# Redesigning a nanobody against the RutC family protein BU371

Target, BU371 from Gammaproteobacteria (possibly a single domain): MNHIIETKDAPKPIGPYSQALKIDNFIILSGQIPIDVISNQIPENIAEQTYLVLKNIKLILVHAKFQVHNIIKTTVFTTDLKKINIINEIYKKFFIDNKSNFPARSCVEVQKLPKNVKIEIEAMAFKK

Starting nanobody: QVQLQESGGGTVQPGGSLKLSCSAAPEFFSSIKQFGWFRQAPGQEREFVAGIYVLFDVGYYADSVKGRFTISRDNAMNAVYLQMNSVKAEDTAVYYCAARDRIDDDNDESTYDYWGQGTQVTVSS

Modelled complex:
Amino acid sequence: MNHIIETKDAPKPIGPYSQALKIDNFIILSGQIPIDVISNQIPENIAEQTYLVLKNIKLILVHAKFQVHNIIKTTVFTTDLKKINIINEIYKKFFIDNKSNFPARSCVEVQKLPKNVKIEIEAMAFKK
Amino acid sequence: QVQLQESGGGTVQPGGSLKLSCSAAPEFFSSIKQFGWFRQAPGQEREFVAGIYVLFDVGYYADSVKGRFTISRDNAMNAVYLQMNSVKAEDTAVYYCAARDRIDDDNDESTYDYWGQGTQVTVSS
């Protein structure tokens, strides 16, 4: 891998990983957590967390010259799968607002996430 | 003082449609972070129907109404709407508009601070 992607408009890595790696027409993003880079705060509720995670994903993609509609796979990690209906409505609006079809998706409940967040999403994108 | 006012209730046939409105004074409307619609049938507890996150402009729904009802917001009119489509007899209830000035994951009625007086919806042949 030769192309590390990093933008200060999205949360800086908090551990030994890159924000994203780009290889040719393909990019893999590290799982994004809901940190607001301006305030450096994490909202308490899962609705705002979902919104911020998706915003951070978009910021990294656009910096790397990808579009949201280039996303082909996401994985949703949540500590509270009972809130999937709320997560799905925000997720759906994100793709619709960005004129995108829905990517392939996995969604799993986990016991704990970094910084004690309620949701983390990783993404893969491809453009011709 | 009435901060939320519902309107649009009435009688509708099964399979029909009805649109409820909830209006508020501009200062109050602009302070709200989440609006919700609840309903109560005779002898039943008040139950959550739909909510909207103001910041994201995103609606979310109880399973019983998902796909049939749509919540929306109009800033110019300082109003929230509930579009009820494909109504069923079980949708007969008094519908209440509710609001809170914070975002919360919980939609129990006790988590909403401001309430309208309600509007009756009757689904009958």

The site comprises target helix residues I46, A47, E48, Y51, N85, I86, E89, I90 and K93, plus loop residues N45, K83 and K118. The nanobody approaches mainly through CDR2 and CDR3. Every substitution is in the nanobody, and numbering runs sequentially along each chain, without an antibody scheme.

Nothing here is measured in a lab: all structures and outcomes are computed predictions.

## 1. L55Y and D105M

Problem: How does the starting design fare with L55Y in CDR2 and D105M in CDR3?

Solution: It underperforms badly in silico, with no reliable binding geometry. Originally, L55 only grazes target E48, whereas D105 rests against target N45, I46 and K83, hydrogen-bonds to I46's backbone and pairs with K118's charge. Methionine cannot supply those polar side-chain interactions, a plausible cause, although the bulkier Y55 may contribute.

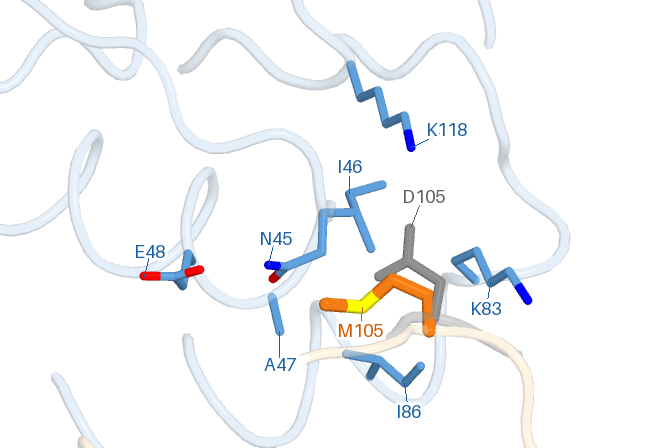
D105M laid onto the earlier pose near target N45, I46, K83 and K118, with the old side chain gray, the new one orange and target residues blue. Dashes in these pictures mark polar contacts in a single prediction; the text follows the consensus of the predictions, so the two can differ.

## 2. Y53E and Y60L

Problem: What happens when CDR2 takes Y53E and Y60L?

Solution: The variant falls far behind the starting design and finds no dependable pose. Y53 had covered target A47 and I86, while Y60 brushed target I86 and E89. Both rings disappear together, but a charged glutamate facing nonpolar residues seems especially costly.

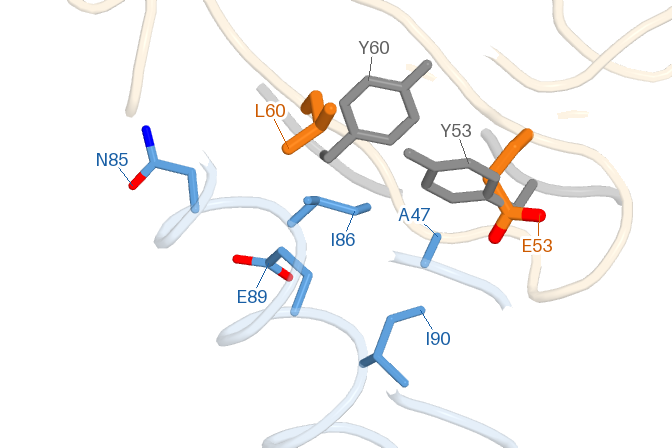
Y53E and Y60L near target A47, N85, I86, E89 and I90.

## 3. Y53H and F56I

Problem: How does the CDR2 pair Y53H and F56I compare?

Solution: It underperforms the starting design in silico. H53 leaves target A47 and I86 for E48, while I56 keeps phenylalanine's target partners A47, E48, Y51 and I90. Nanobody Y60 gains contact with target I86, and nanobody K66 a hydrogen bond to target N85. Those gains may not repay the loss of nonpolar cover at 53. The starting design stays.

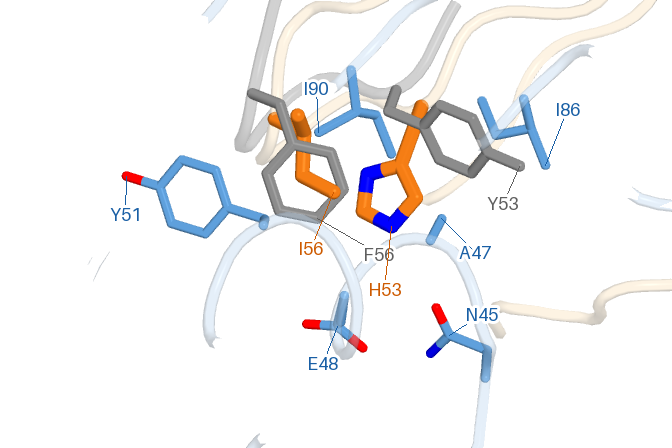
Y53H and F56I beside target A47, E48, Y51, I86 and I90.

## 4. F56L

Problem: What does F56L in CDR2 do by itself?

Solution: It outperforms the starting design in silico and is carried forward. Leucine keeps target A47 and Y51 but releases E48 and I90, while nanobody Y60 settles against target I86. A smaller hydrophobic side chain may let the loop sit more comfortably on the helices.

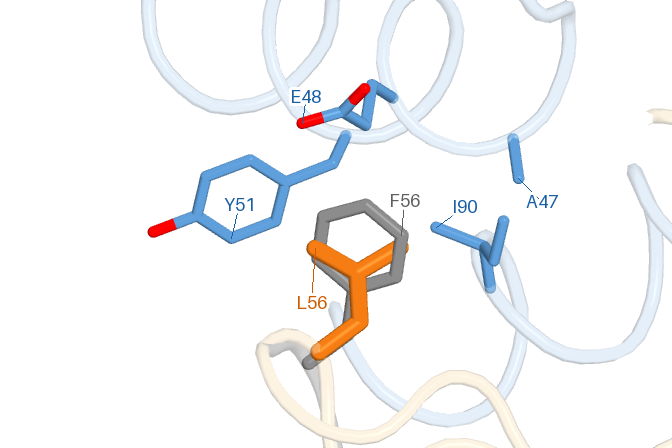
F56L beside target A47, E48, Y51 and I90.

## 5. Y53F and L55K

Problem: Where do Y53F and L55K, both in CDR2, take the design?

Solution: This variant outperforms the best design so far, and both substitutions are kept. F53 holds tyrosine's place on target A47 and I86, suggesting that the hydroxyl is dispensable. K55 forms a salt bridge with target E48, where leucine had no lasting contact. Both changes make chemical sense, but their contributions cannot be separated.

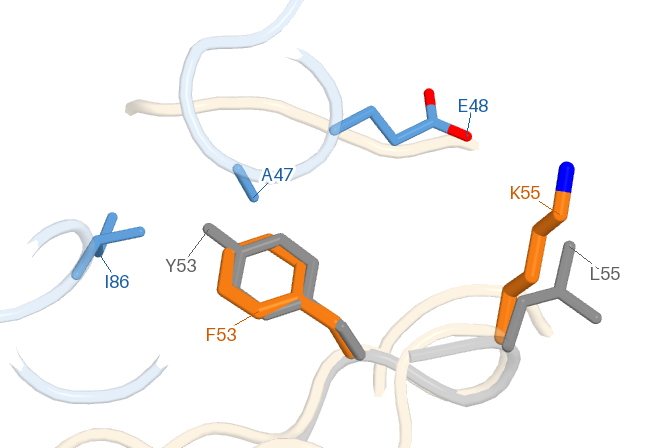
Y53F and L55K beside target A47, E48 and I86.

## 6. F53L and D105S

Problem: What follows from F53L in CDR2 with D105S in CDR3?

Solution: In silico, the pair underperforms by a wide margin and is dropped. L53 retains target I86 but loses A47, as does nanobody L56. Short, neutral S105 touches only target K83, giving up N45, the I46 backbone hydrogen bond and the K118 salt bridge. Either loop could account for the decline.

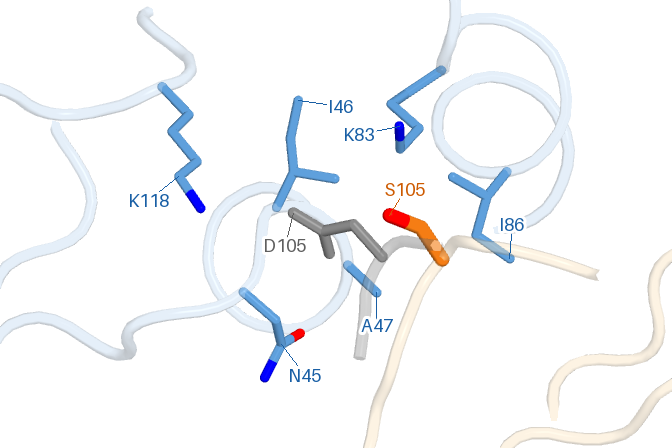
D105S near target N45, I46, K83 and K118.

## 7. D101L and E109P

Problem: How does CDR3 respond to D101L and E109P?

Solution: The variant roughly ties the best design so far and is not adopted. Neither position steadily touches the target before or after, which probably explains why removing these acids matters little.

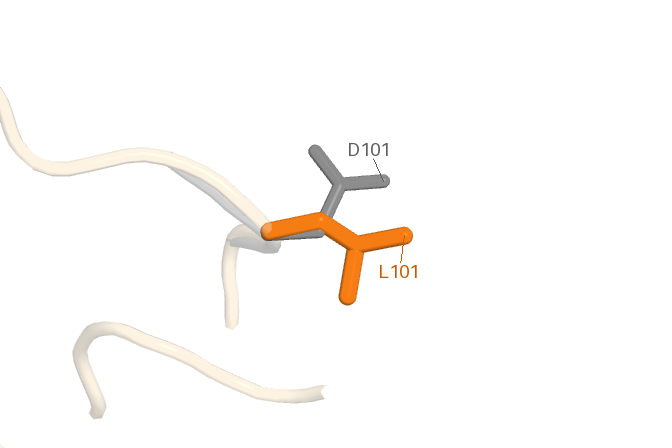
D101L, with no target residue close enough to draw.

## 8. L56I and D105E

Problem: What comes of L56I in CDR2 alongside D105E in CDR3?

Solution: The result underperforms in silico, so neither stays. I56 adds target I90 to A47 and Y51. E105 keeps aspartate's packing and its hydrogen bond to target I46, and reaches I86, but loses the K118 salt bridge. Nanobody Y60 also leaves target I86, and nanobody I103 leaves target E48. The longer acid may misplace its charge, or isoleucine's branching may shift CDR2.

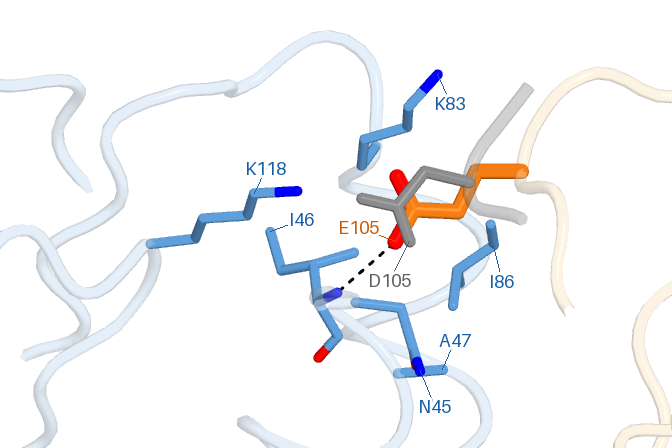
D105E near target N45, I46, K83, I86 and K118.

## 9. V58A and I103L

Problem: How do V58A in CDR2 and I103L in CDR3 perform together?

Solution: They underperform heavily in silico and are discarded. V58 had nestled against target E89, I90 and K93; alanine merely skims I90. L103 keeps isoleucine's target partners N45 and E48. Lost packing at 58 is the visible change, though the altered shape at 103 could matter too.

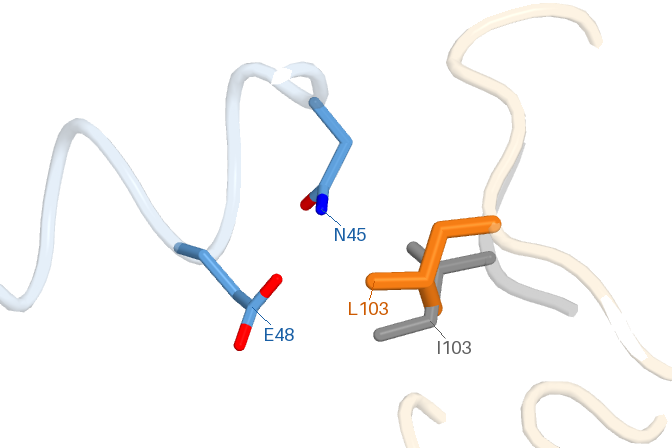
I103L beside target N45 and E48.

## 10. N107D and D108Y

Problem: What is the effect of N107D and D108Y in CDR3?

Solution: The variant outperforms the best design so far in silico, and both substitutions carry forward. Neither position has a stable target contact before or after, and nanobody framework residue Y61 loses its packing against target E89. The contacts do not explain this gain; an effect on loop shape is only a guess.

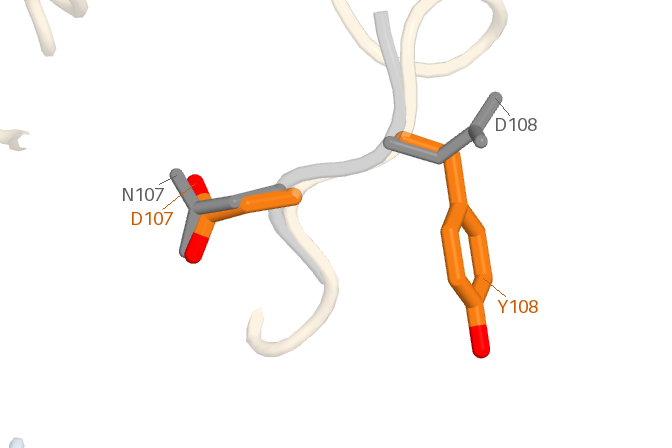
N107D and D108Y, with no target residue near enough to show.

## 11. I32M and D104N

Problem: What about I32M in CDR1 with D104N in CDR3?

Solution: Performance is essentially level, and neither is retained. Old and new residues alike make no persistent target contact. Although D104 sits between nanobody interface residues I103 and D105, its charge appears unnecessary.

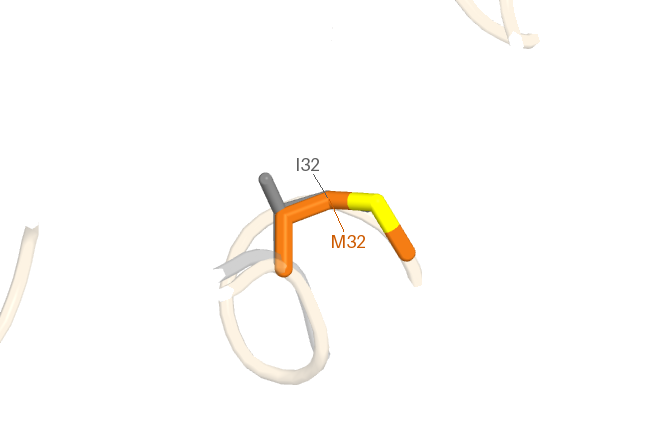
I32M, with no target residue within drawing range.

## 12. E109P and Y112W

Problem: How does E109P fare with Y112W, also in CDR3?

Solution: This variant about matches the best design so far, which stays. The proline and larger ring engage the target no more than their predecessors, so the added rigidity and bulk apparently contribute little.

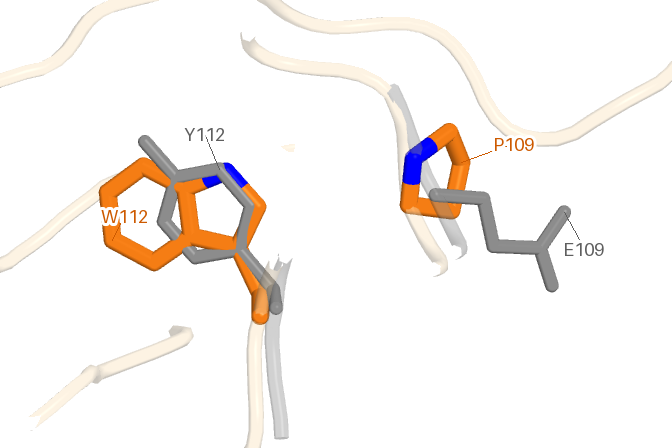
E109P and Y112W, without nearby target residues to display.

## 13. R102K and E109P

Problem: What do R102K and E109P bring to CDR3?

Solution: The prediction hardly moves, and the pair is set aside. Lysine preserves arginine's positive charge, and neither position holds a target contact in either design. This part of the loop seems tolerant.

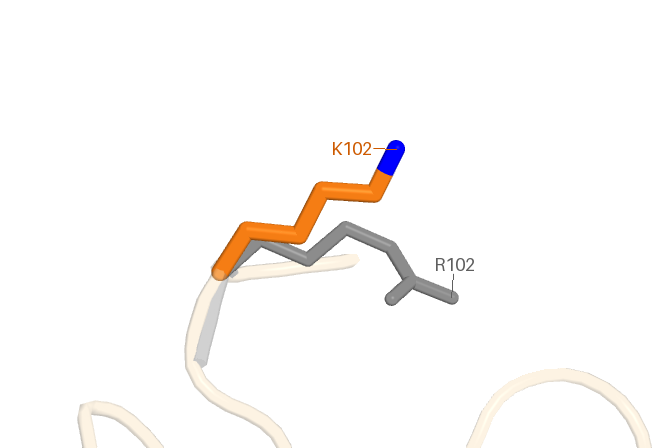
R102K, with no target residue close enough to appear.

## 14. F53S and Y60I

Problem: How does the design take F53S and Y60I in CDR2?

Solution: It underperforms sharply in silico, so both are rejected. S53 loses phenylalanine's hold on target A47 and I86, and nanobody D63 loses its hydrogen bond to target N85. I60 keeps target I86 and adds E89. Target E48 regains a salt bridge with nanobody K55, absent from the best design so far, and touches nanobody L56. These additions apparently cannot compensate, plausibly because serine leaves a gap over the nonpolar patch.

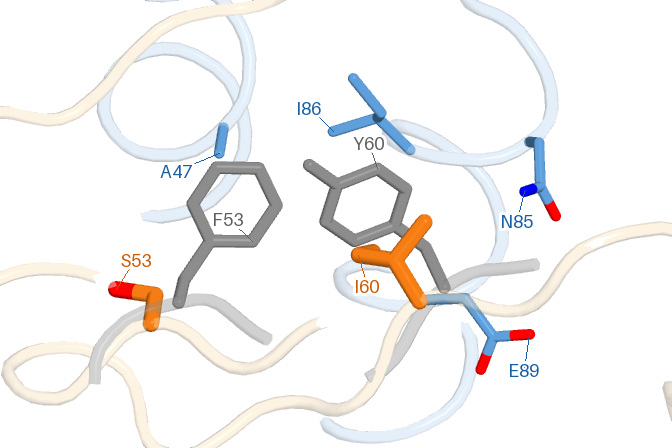
F53S and Y60I near target A47, N85, I86 and E89.

## 15. L56T and Y60A

Problem: What results from L56T and Y60A in CDR2?

Solution: The variant trails far behind, without a trustworthy pose, and is dropped. In the best design so far, L56 lies against target A47, Y51 and I90, and Y60 against target I86. Polar threonine and tiny alanine probably remove too much hydrophobic surface, though their shares are unknown.

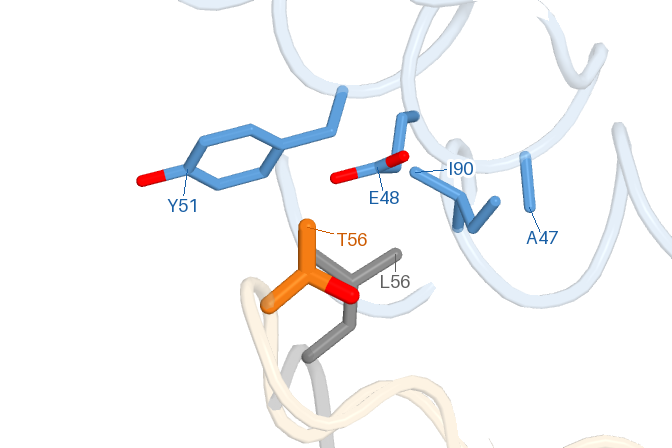
L56T near target A47, E48, Y51 and I90.

## 16. V58A

Problem: What does V58A in CDR2 do alone?

Solution: It underperforms in silico and is not kept. Valine's packing against target E89, I90 and K93 dwindles to glancing contact with I90 and K93, although nanobody Y60 and Y61 now reach target E89. Valine's methyl groups evidently matter. The larger decline in variant 9 hints at an extra cost from I103L, but the backgrounds differ at 107 and 108.

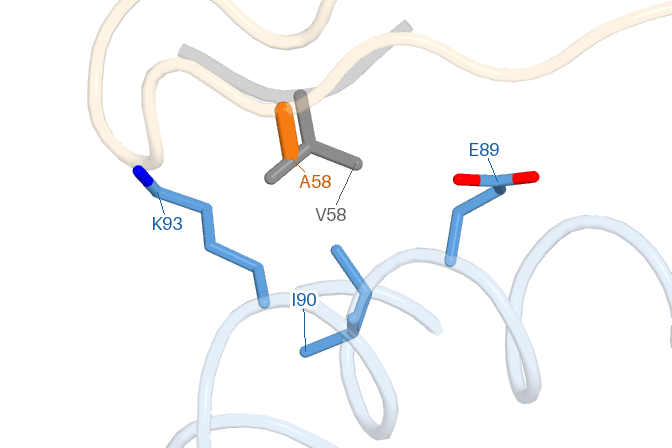
V58A beside target E89, I90 and K93.

## The resulting design

Variant 10 is the overall best, carrying Y53F, L55K, F56L, N107D and D108Y. It far outperforms the start in silico, with a confidently predicted interface.

Final nanobody: QVQLQESGGGTVQPGGSLKLSCSAAPEFFSSIKQFGWFRQAPGQEREFVAGIFVKLDVGYYADSVKGRFTISRDNAMNAVYLQMNSVKAEDTAVYYCAARDRIDDDDYESTYDYWGQGTQVTVSS

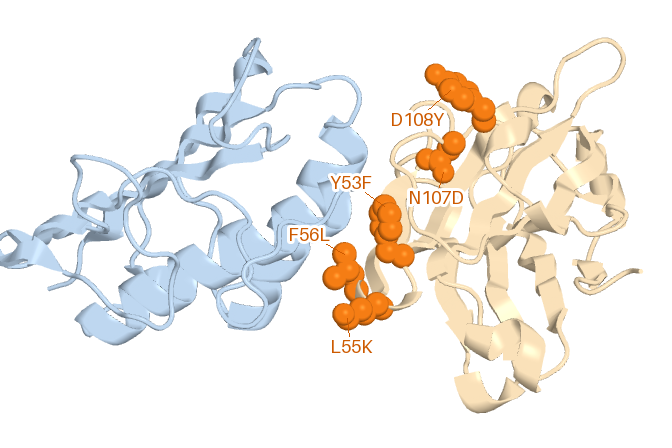
The whole final complex, with the target pale blue, the nanobody pale orange and side chains that differ from the start as orange spheres.

## What this target wants

The predictions favor hydrophobic CDR2 side chains across the target's helices: phenylalanine at 53 on A47 and I86, leucine at 56 on A47, Y51 and I90, valine at 58 on E89, I90 and K93, and tyrosine at 60 on I86. Nanobody K55 can pair with target E48, but that bridge is missing from the final model.

Polar contacts surround this patch. Nanobody D63 and the backbone of Y61 hydrogen-bond to target N85. In CDR3, I103 rests on target N45 and E48, and D106 pairs with target K83. The predictions favor aspartate at 105, whose short acidic side chain reaches both the target's I46 backbone and K118. D107 and Y108 help as a pair, for unclear reasons, while the substitutions tried at 32, 101, 102, 104, 109 and 112 change little.

The predictions argue against shrinking V58. Less certainly, since these changes all come in pairs, they disfavor replacing D105, I103 or Y60, placing isoleucine or threonine at 56, and putting a smaller or charged residue at 53.